Client: Which surface of the target does this minibinder cover?

Consultant: It covers a helix and neighbouring strands of an HTH arsR-type domain-containing protein, a patch of small and polar side chains bordered by arginines and an isoleucine. Every structure and binding outcome here is computed rather than measured.

Client: The target sequence is: MQKGPLCRHADDAAAFLTAFANSKRIQIMCELLSGELAVGTIAVKVGLSQSALSQHLARLRSLGLVRTRRDKQTIYYSCNSENVRTLFATLDLMFVNPPAKVPLALAHST

The starting binder is: SAFDRLARKVGRRIVRELERRARRVVRKAVREDLSEPEAHEMLGDVLLPFGDELGEYREEMYEEIWEELIREIKRRLARKRRRQ

In silico complex, binder last:
């Protein structure tokens, strides 16, 4: 693949980033990067109703970011996207370690 | 009804189409004896395009309409099994 400036891939990059412009979708993907999970387990872990979770999972399926496996009455979700792993590794560096200084105005959260 | 309440907020045309597709999913789920997770997946796939059009009312769709549709599927499947 020819390497080029991000500007030539802006539409694809924006679509990819938009998939994760929601804190619950980030939480869902964090769980799935750790391993395959039944849909009910995901719902408990991220604190969503099954209908709310299913909407987010439908979005992630439509973007090809998750895979499903059926076993009788249970549906399992997993993520094996190298791009997702790379993005989330980068996010780990940016937000978990080390955090930026918190300005005084942000310390008075409303 | 939940569909009527949503229609007052976002418009009757889009909600009629939403209801039409949702009820088709209910019929298909009962016909094919889908499990609850499979019904959720099918509803998600069919309803996803409406999420963008519903905007801030998307949550109301999930908490009122979607859950009622799942309950209806379960009721119809229970009746179907009793007839067998």
């Amino acid at each position: 693949m020819q390497k080029g400036p991000l500007c030539r891939h802006a539409d694809d990059a924006a679509a990819f980033l938009t998939a994760f412009a929601n804190s619950k979708r980030i939480q869902i993907m964090c769980e799935l990067l750790s391993g395959e999970l039944a849909v009910g387990t995901i719902a408990v872990k991220v604190g969503l109703s099954q209908s709310a979770l299913s909407q987010h999972l439908a979005r992630l399926r439509s973007l090809g970011l998750v895979r499903t496996r059926r076993d009788k009455q249970t549906i399992y979700y997993s993520c094996n996207s190298e791009n997702v792993r790379t993005l989330f590794a980068t996010l780990d560096l940016m937000f978990v370690n080390p955090p930026a200084k918190v300005p005084l105005a942000l310390a008075h959260s409303t | 009804s939940a569909f009527d309440r949503l229609a007052r907020k976002v418009g009757r045309r889009i909600v009629r189409e939403l209801e039409r597709r949702a009820r088709r999913v209910v019929r298909k789920a009962v016909r094919e004896d889908l499990s609850e997770p499979e019904a959720h997946e099918m509803l998600g796939d069919v309803l996803l395009p409406f999420g963008d059009e519903l905007g801030e009312y998307r949550e109301e769709m999930y908490e009122e309409i979607w859950e009622e549709l799942i309950r209806e599927i379960k009721r119809r499947l229970a009746r179907k099994r009793r007839r067998q």

How do they meet?

Consultant: The binder's third helix supplies Pro37, His40, Glu41, Asp45 and Leu48, its fourth adds Tyr62 and Trp66, and a loop contributes Ser35. Each round mutates the running best and is compared with it, and only improvements carry forward.

Client: For round one, is G44Y a gain, a loss or neutral for binding?

Consultant: A large predicted loss. The binder's Gly44, in the third helix, just grazes target Ala58, and with tyrosine the binder has no reliable modelled position. Glycine probably allows a close approach that a ring obstructs.

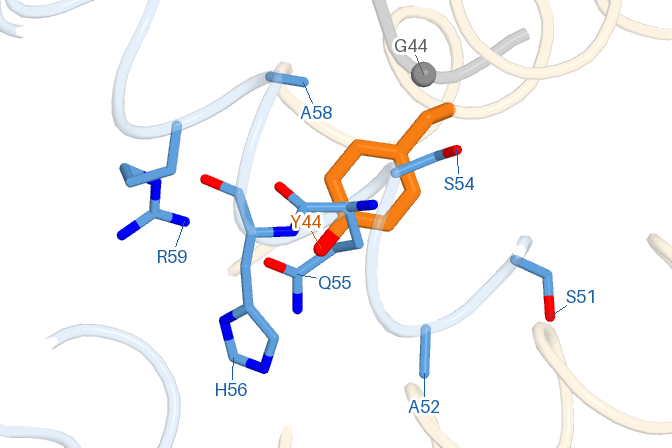
G44Y laid onto the earlier pose near target Ser54, Gln55 and Ala58, with the old residue gray, the new orange and the target blue. Only one of the repeated predictions is pictured each time, with dashes for its possible hydrogen bonds; some don't hold up in repeat predictions, and the text doesn't count them.

Client: Does G44F strengthen the binder's hold?

Consultant: No, predicted binding gets much weaker, again without a dependable pose. Phenylalanine lacks tyrosine's hydroxyl, so their shared bulk beside target Ala58 is the likely problem.

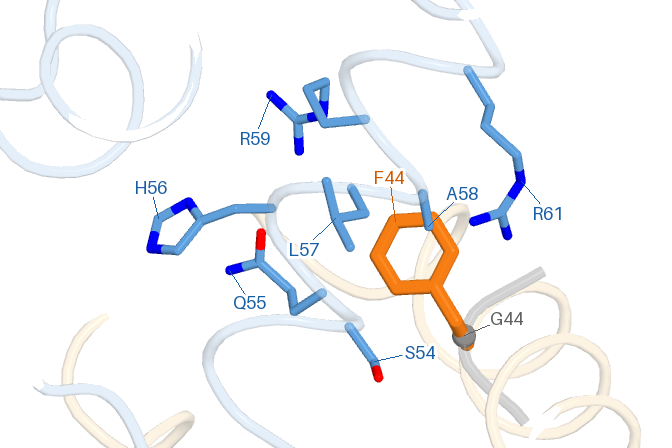
G44F laid onto the earlier pose near target Gln55, Ala58 and Arg61.

Client: Would you expect L48F with D52P to help engagement?

Consultant: No, the pair should hinder it. Binder Leu48 rests against target Ala58 and Arg59, while the binder's loop residue Asp52 has no lasting partner. The variant's placement is uncertain. The ring may fit poorly, or proline may distort the loop.

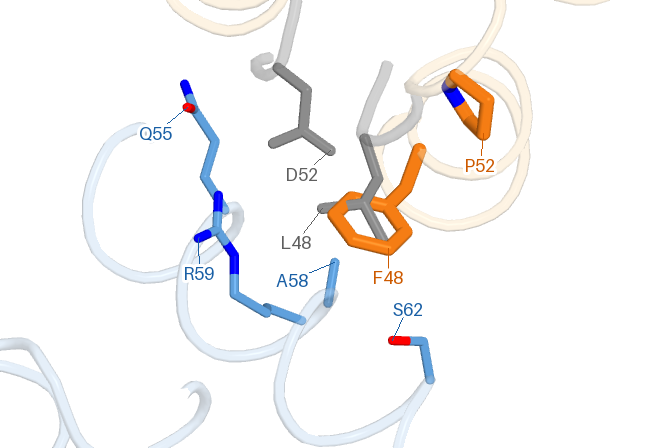
L48F and D52P with target Ala58, Arg59 and Ser62.

Client: How would you label E41Q with G44M?

Consultant: A predicted loss. Binder Glu41 forms salt bridges with target Arg61 and Arg70 and a hydrogen bond with target Tyr77. Glutamine removes the charge, while methionine adds bulk at 44. No convincing complex emerges, and neither mutation can be blamed alone.

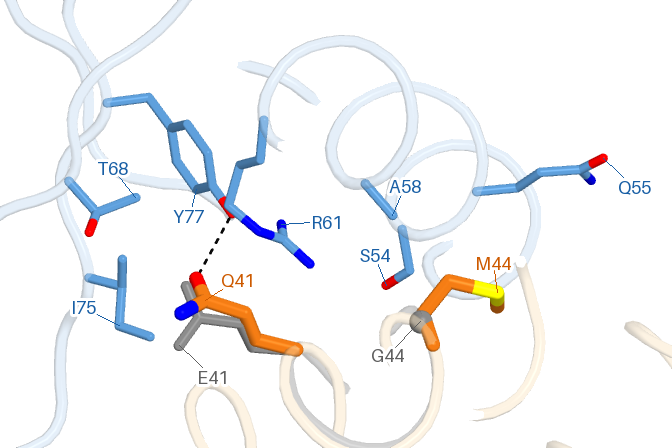
E41Q and G44M with target Ala58, Arg61, Ile75 and Tyr77.

Client: Does H40R with W66L tighten the hold?

Consultant: No, modelled binding gets far weaker. Binder His40 lies against target Gln50 and Ser51, and binder Trp66 covers target Ser51, Ser54 and Gln55. Both rings go and a positive charge arrives, but without a trustworthy pose the cause stays open.

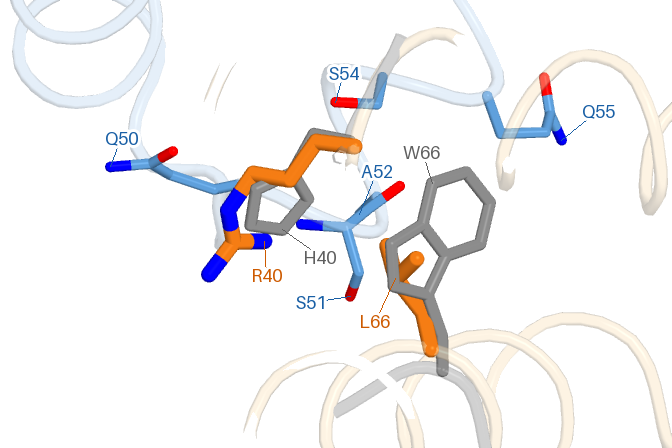
H40R and W66L laid onto the earlier pose near target Gln50, Ser51 and Gln55.

Client: Should L48F with E67P help?

Consultant: No, it is expected to hinder engagement, and the docking is unresolved. Binder Glu67 only brushes target Ser49 and Ser51, but proline could disrupt the fourth helix. Phenylalanine again replaces the leucine beside target Ala58, so either mutation could be responsible.

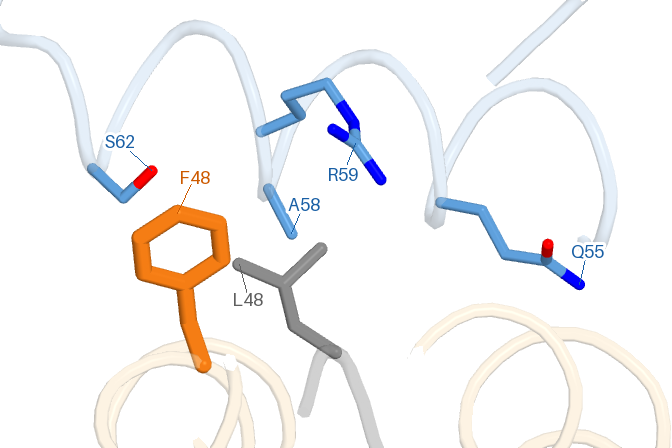
L48F with target Gln55, Ala58, Arg59 and Ser62.

Client: Is W66F a gain, a loss or neutral?

Consultant: Neutral in the prediction, so the start remains the running best. The smaller ring keeps contact with target Gln55 but gives up Ser51 and Ser54, suggesting that tryptophan's full breadth is dispensable.

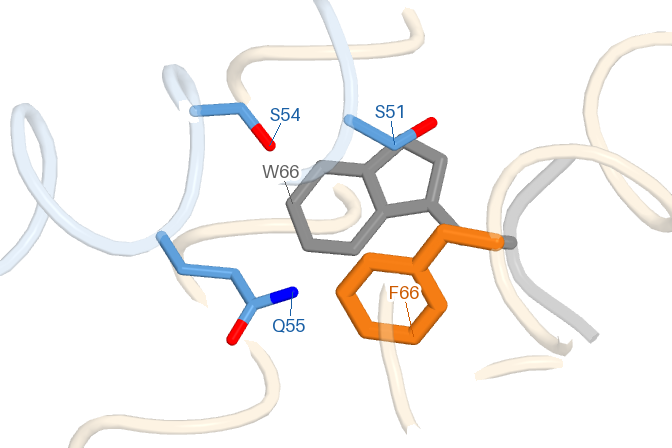
W66F with target Ser51, Ser54 and Gln55.

Client: Does P37F with E41I strengthen binding?

Consultant: No, computed binding falls sharply. Binder Pro37 and Glu41 both lean on target Ile75, and the variant cannot be placed reliably. The ring may crowd that strand, while isoleucine removes glutamate's polar contacts and branches close to the backbone.

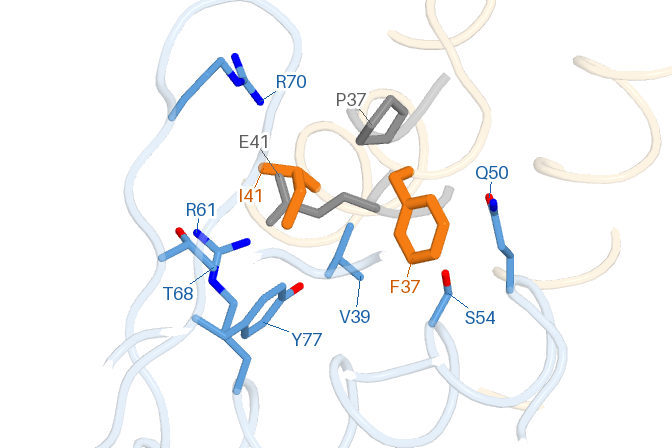
P37F and E41I with target Val39, Arg61, Arg70 and Tyr77.

Client: Would you expect P37F alone to help?

Consultant: No, it should hinder engagement. The pose is again uncertain, but a large ring probably fits poorly where compact proline meets target Ile75. The drop is smaller than with the pair, suggesting that E41I adds its own cost.

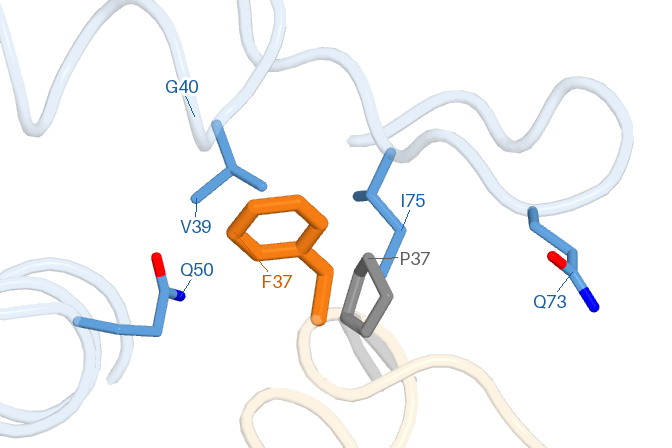
P37F with target Val39, Gln73 and Ile75.

Client: What label does L48Y get?

Consultant: A predicted loss, with no well-defined complex. Every variant with an aromatic residue at binder position 48 fares worse, and this one isolates the change. Leucine seems better shaped for the surface formed by target Ala58 and Arg59.

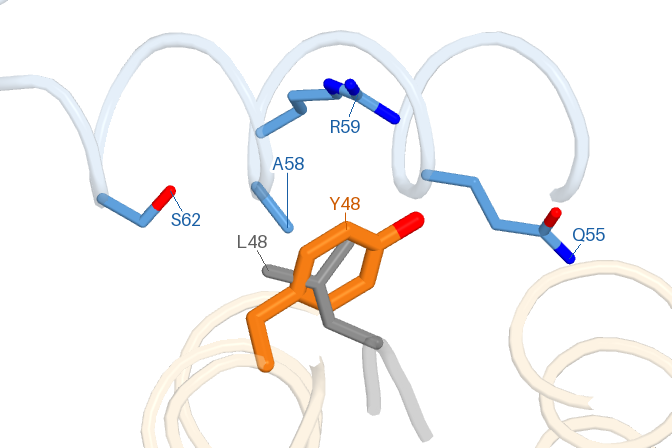
L48Y with target Ala58, Arg59 and Ser62.

Client: Does E41M strengthen the hold?

Consultant: Yes, it strengthens predicted binding and joins the running best. Binder Met41 keeps the backbone hydrogen bond to target Arg61 and the packing against target Arg61 and Ile75, while giving up both salt bridges and the bond to target Tyr77. A flexible nonpolar chain may fill this spot without the cost of stripping water from a charge.

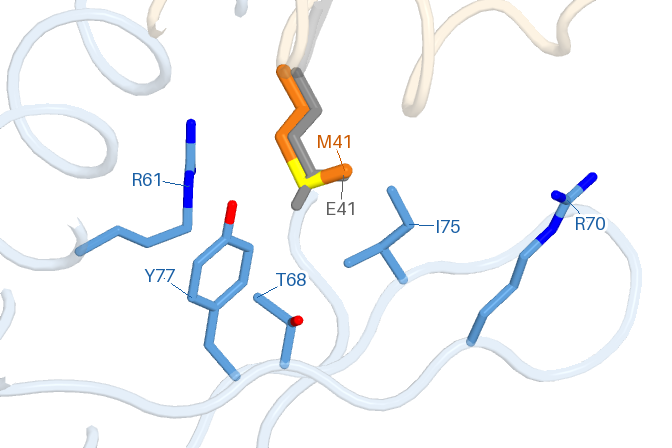
E41M with target Arg61, Arg70, Ile75 and Tyr77.

Client: Would G44W help this version engage?

Consultant: No, it should hinder engagement severely. Binder Trp44 hydrogen-bonds to target Ser54 and presses on Ser54, Gln55 and Ala58. However, binder Trp66 loses target Ser54 and Gln55, and binder Asp52 loses a salt bridge it makes to target Arg59 in the running best. The ring seems to gain contacts by displacing others.

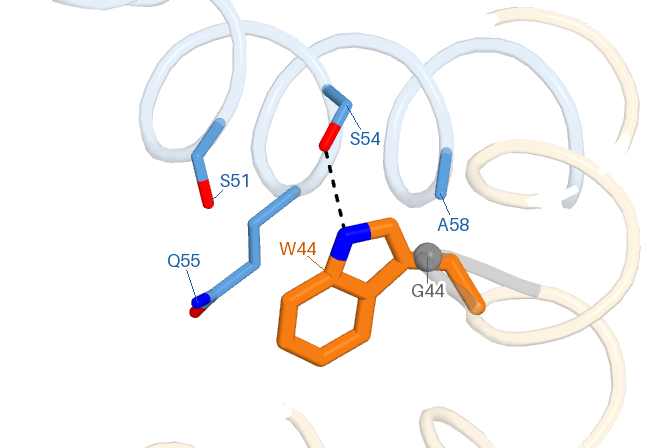
G44W with target Ser54, Gln55 and Ala58.

Client: Is H40Y with W66I a gain, a loss or neutral?

Consultant: A predicted gain, and both carry forward. In the Met41 design, binder His40 touches only target Gln50, whereas Tyr40 also reaches Ser51. Binder Ile66 keeps only target Ser51. Elsewhere, binder Glu38 gains packing against target Ile75, and binder Glu63 and Glu67 gain packing and a hydrogen bond, respectively, with target Ser51. The helices may settle better, though neither mutation earns the credit alone.

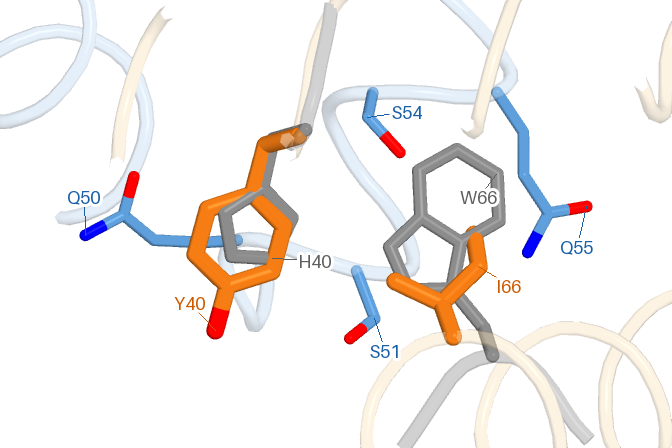
H40Y and W66I with target Gln50, Ser51, Ser54 and Gln55.

Client: Does D45L improve the grip?

Consultant: No, predicted binding gets far weaker, and no reliable pose remains. Binder Asp45 forms a salt bridge with target Arg61, which leucine cannot do. With Glu41 already replaced, that arginine probably depends on this negative partner.

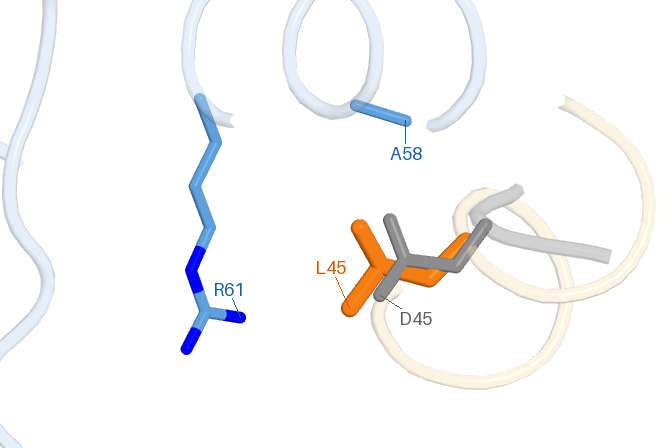
D45L with target Ala58 and Arg61.

Client: Would you expect E63A with I66E to help?

Consultant: No, the pair should hinder engagement. Binder Glu63 hydrogen-bonds to target Ser49 and lies against Ser51 and Ala52, whereas alanine hardly reaches the target. Binder Glu66 keeps target Ser51 and adds a hydrogen bond to Ser54, which binder Tyr40 now touches too, but binder Leu48 loses target Ala58. The new contacts apparently fail to repay those lost.

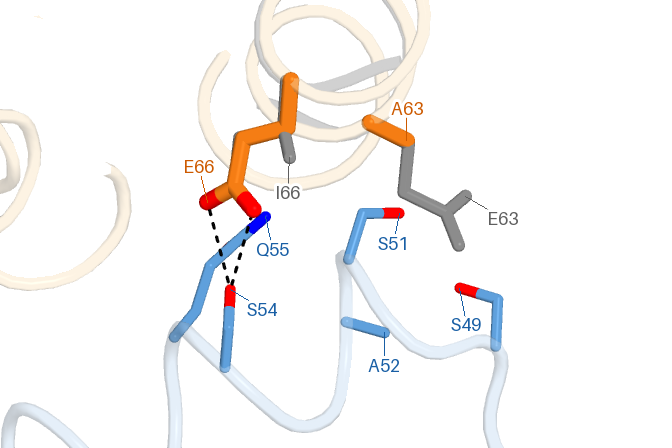
E63A and I66E with target Ser49, Ser51, Ala52 and Ser54.

Client: How would you label E67D?

Consultant: Neutral for computed binding, so the binder keeps Glu67. The shorter aspartate retains the hydrogen bond to target Ser51 but loses the packing there, which seems to matter little.

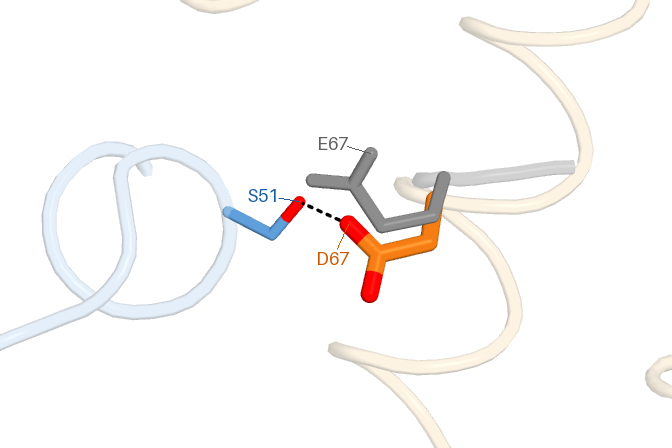
E67D with target Ser51.

Client: Does E38Y with D45L strengthen binding?

Consultant: No, modelled binding gets much weaker, with no credible placement. The pair removes two salt bridges, from binder Glu38 to target Arg70 and from binder Asp45 to target Arg61. Since D45L alone is so costly, this says little about tyrosine at 38.

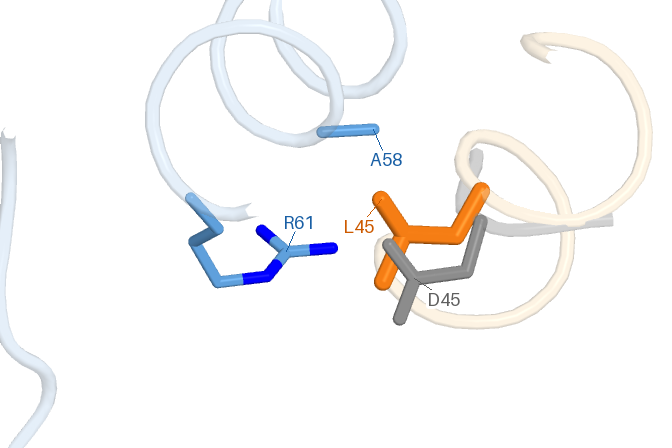
D45L laid onto the earlier pose near target Ala58 and Arg61.

Client: Should Y40H with R58Q help?

Consultant: No, predicted engagement seems unaffected, and neither is kept. Binder His40 touches target Gln50, Ser51 and Ser54 and hydrogen-bonds to Ser51, but binder Glu67 loses its bond to that serine and binder Glu38 leaves target Ile75. Binder residue 58 only skims target Gln55 either way. The changes may roughly cancel.

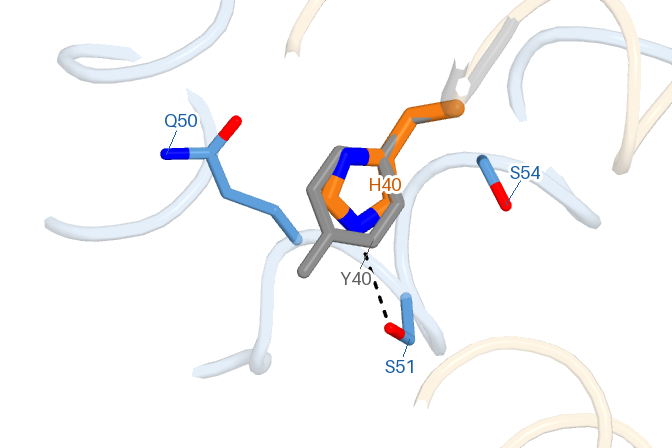
Y40H with target Gln50, Ser51 and Ser54.

Client: Is P37D with Y62G a gain, a loss or neutral?

Consultant: A large predicted gain, and both enter the running best. Binder Asp37 keeps proline's packing against target Val39 and Ile75 and adds a hydrogen bond to the Ile75 backbone. Binder Gly62 largely releases target Gln55, which binder Leu47 now meets, and binder Ser35 gains a hydrogen bond to the backbone of target Gln73. Removing the ring may let the binder reseat while aspartate anchors the strand, but their effects are not separated.

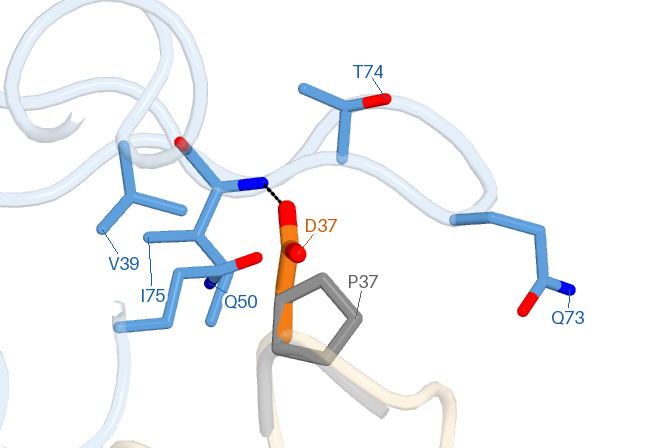
P37D with target Val39, Gln73, Thr74 and Ile75.

Client: Which design is best overall?

Consultant: The one carrying P37D, H40Y, E41M, Y62G and W66I. It has a confidently modelled interface and is predicted to bind far better than the start. Its sequence is: SAFDRLARKVGRRIVRELERRARRVVRKAVREDLSEDEAYMMLGDVLLPFGDELGEYREEMGEEIIEELIREIKRRLARKRRRQ

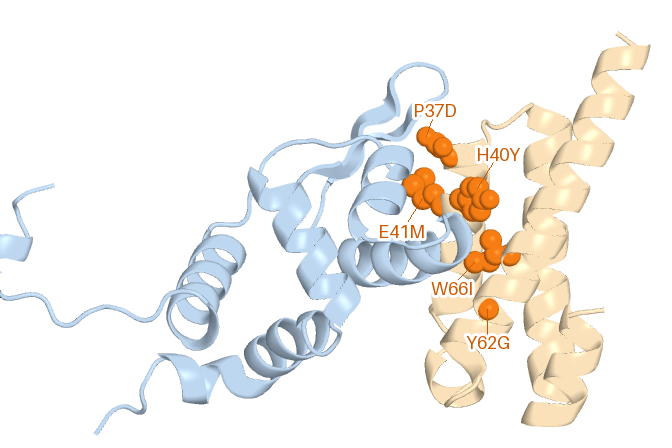
The final complex, with the target pale blue, the binder pale orange and side chains that differ from the start as orange spheres.

Client: What does this target want from a binder?

Consultant: Along the binder's third helix, the predictions favor flexible, nonpolar methionine at 41 against target Arg61 and Ile75, a negative charge at 45 for that arginine, glycine at 44, and leucine at 48 against target Ala58 and Arg59. They also favor aspartate at 37 bonding to the target backbone, seen only together with glycine at 62.

Around target Ser51, they favor a binder with tyrosine or histidine at 40 alongside isoleucine at 66, glutamate at 63, and either acidic residue at 67. They argue against bulk at 44, aromatic rings at 37 or 48, and losing the charge at 45. Each salt bridge needs judging separately, since a nonpolar replacement can improve predicted binding at 41 yet weaken it sharply one helical turn away.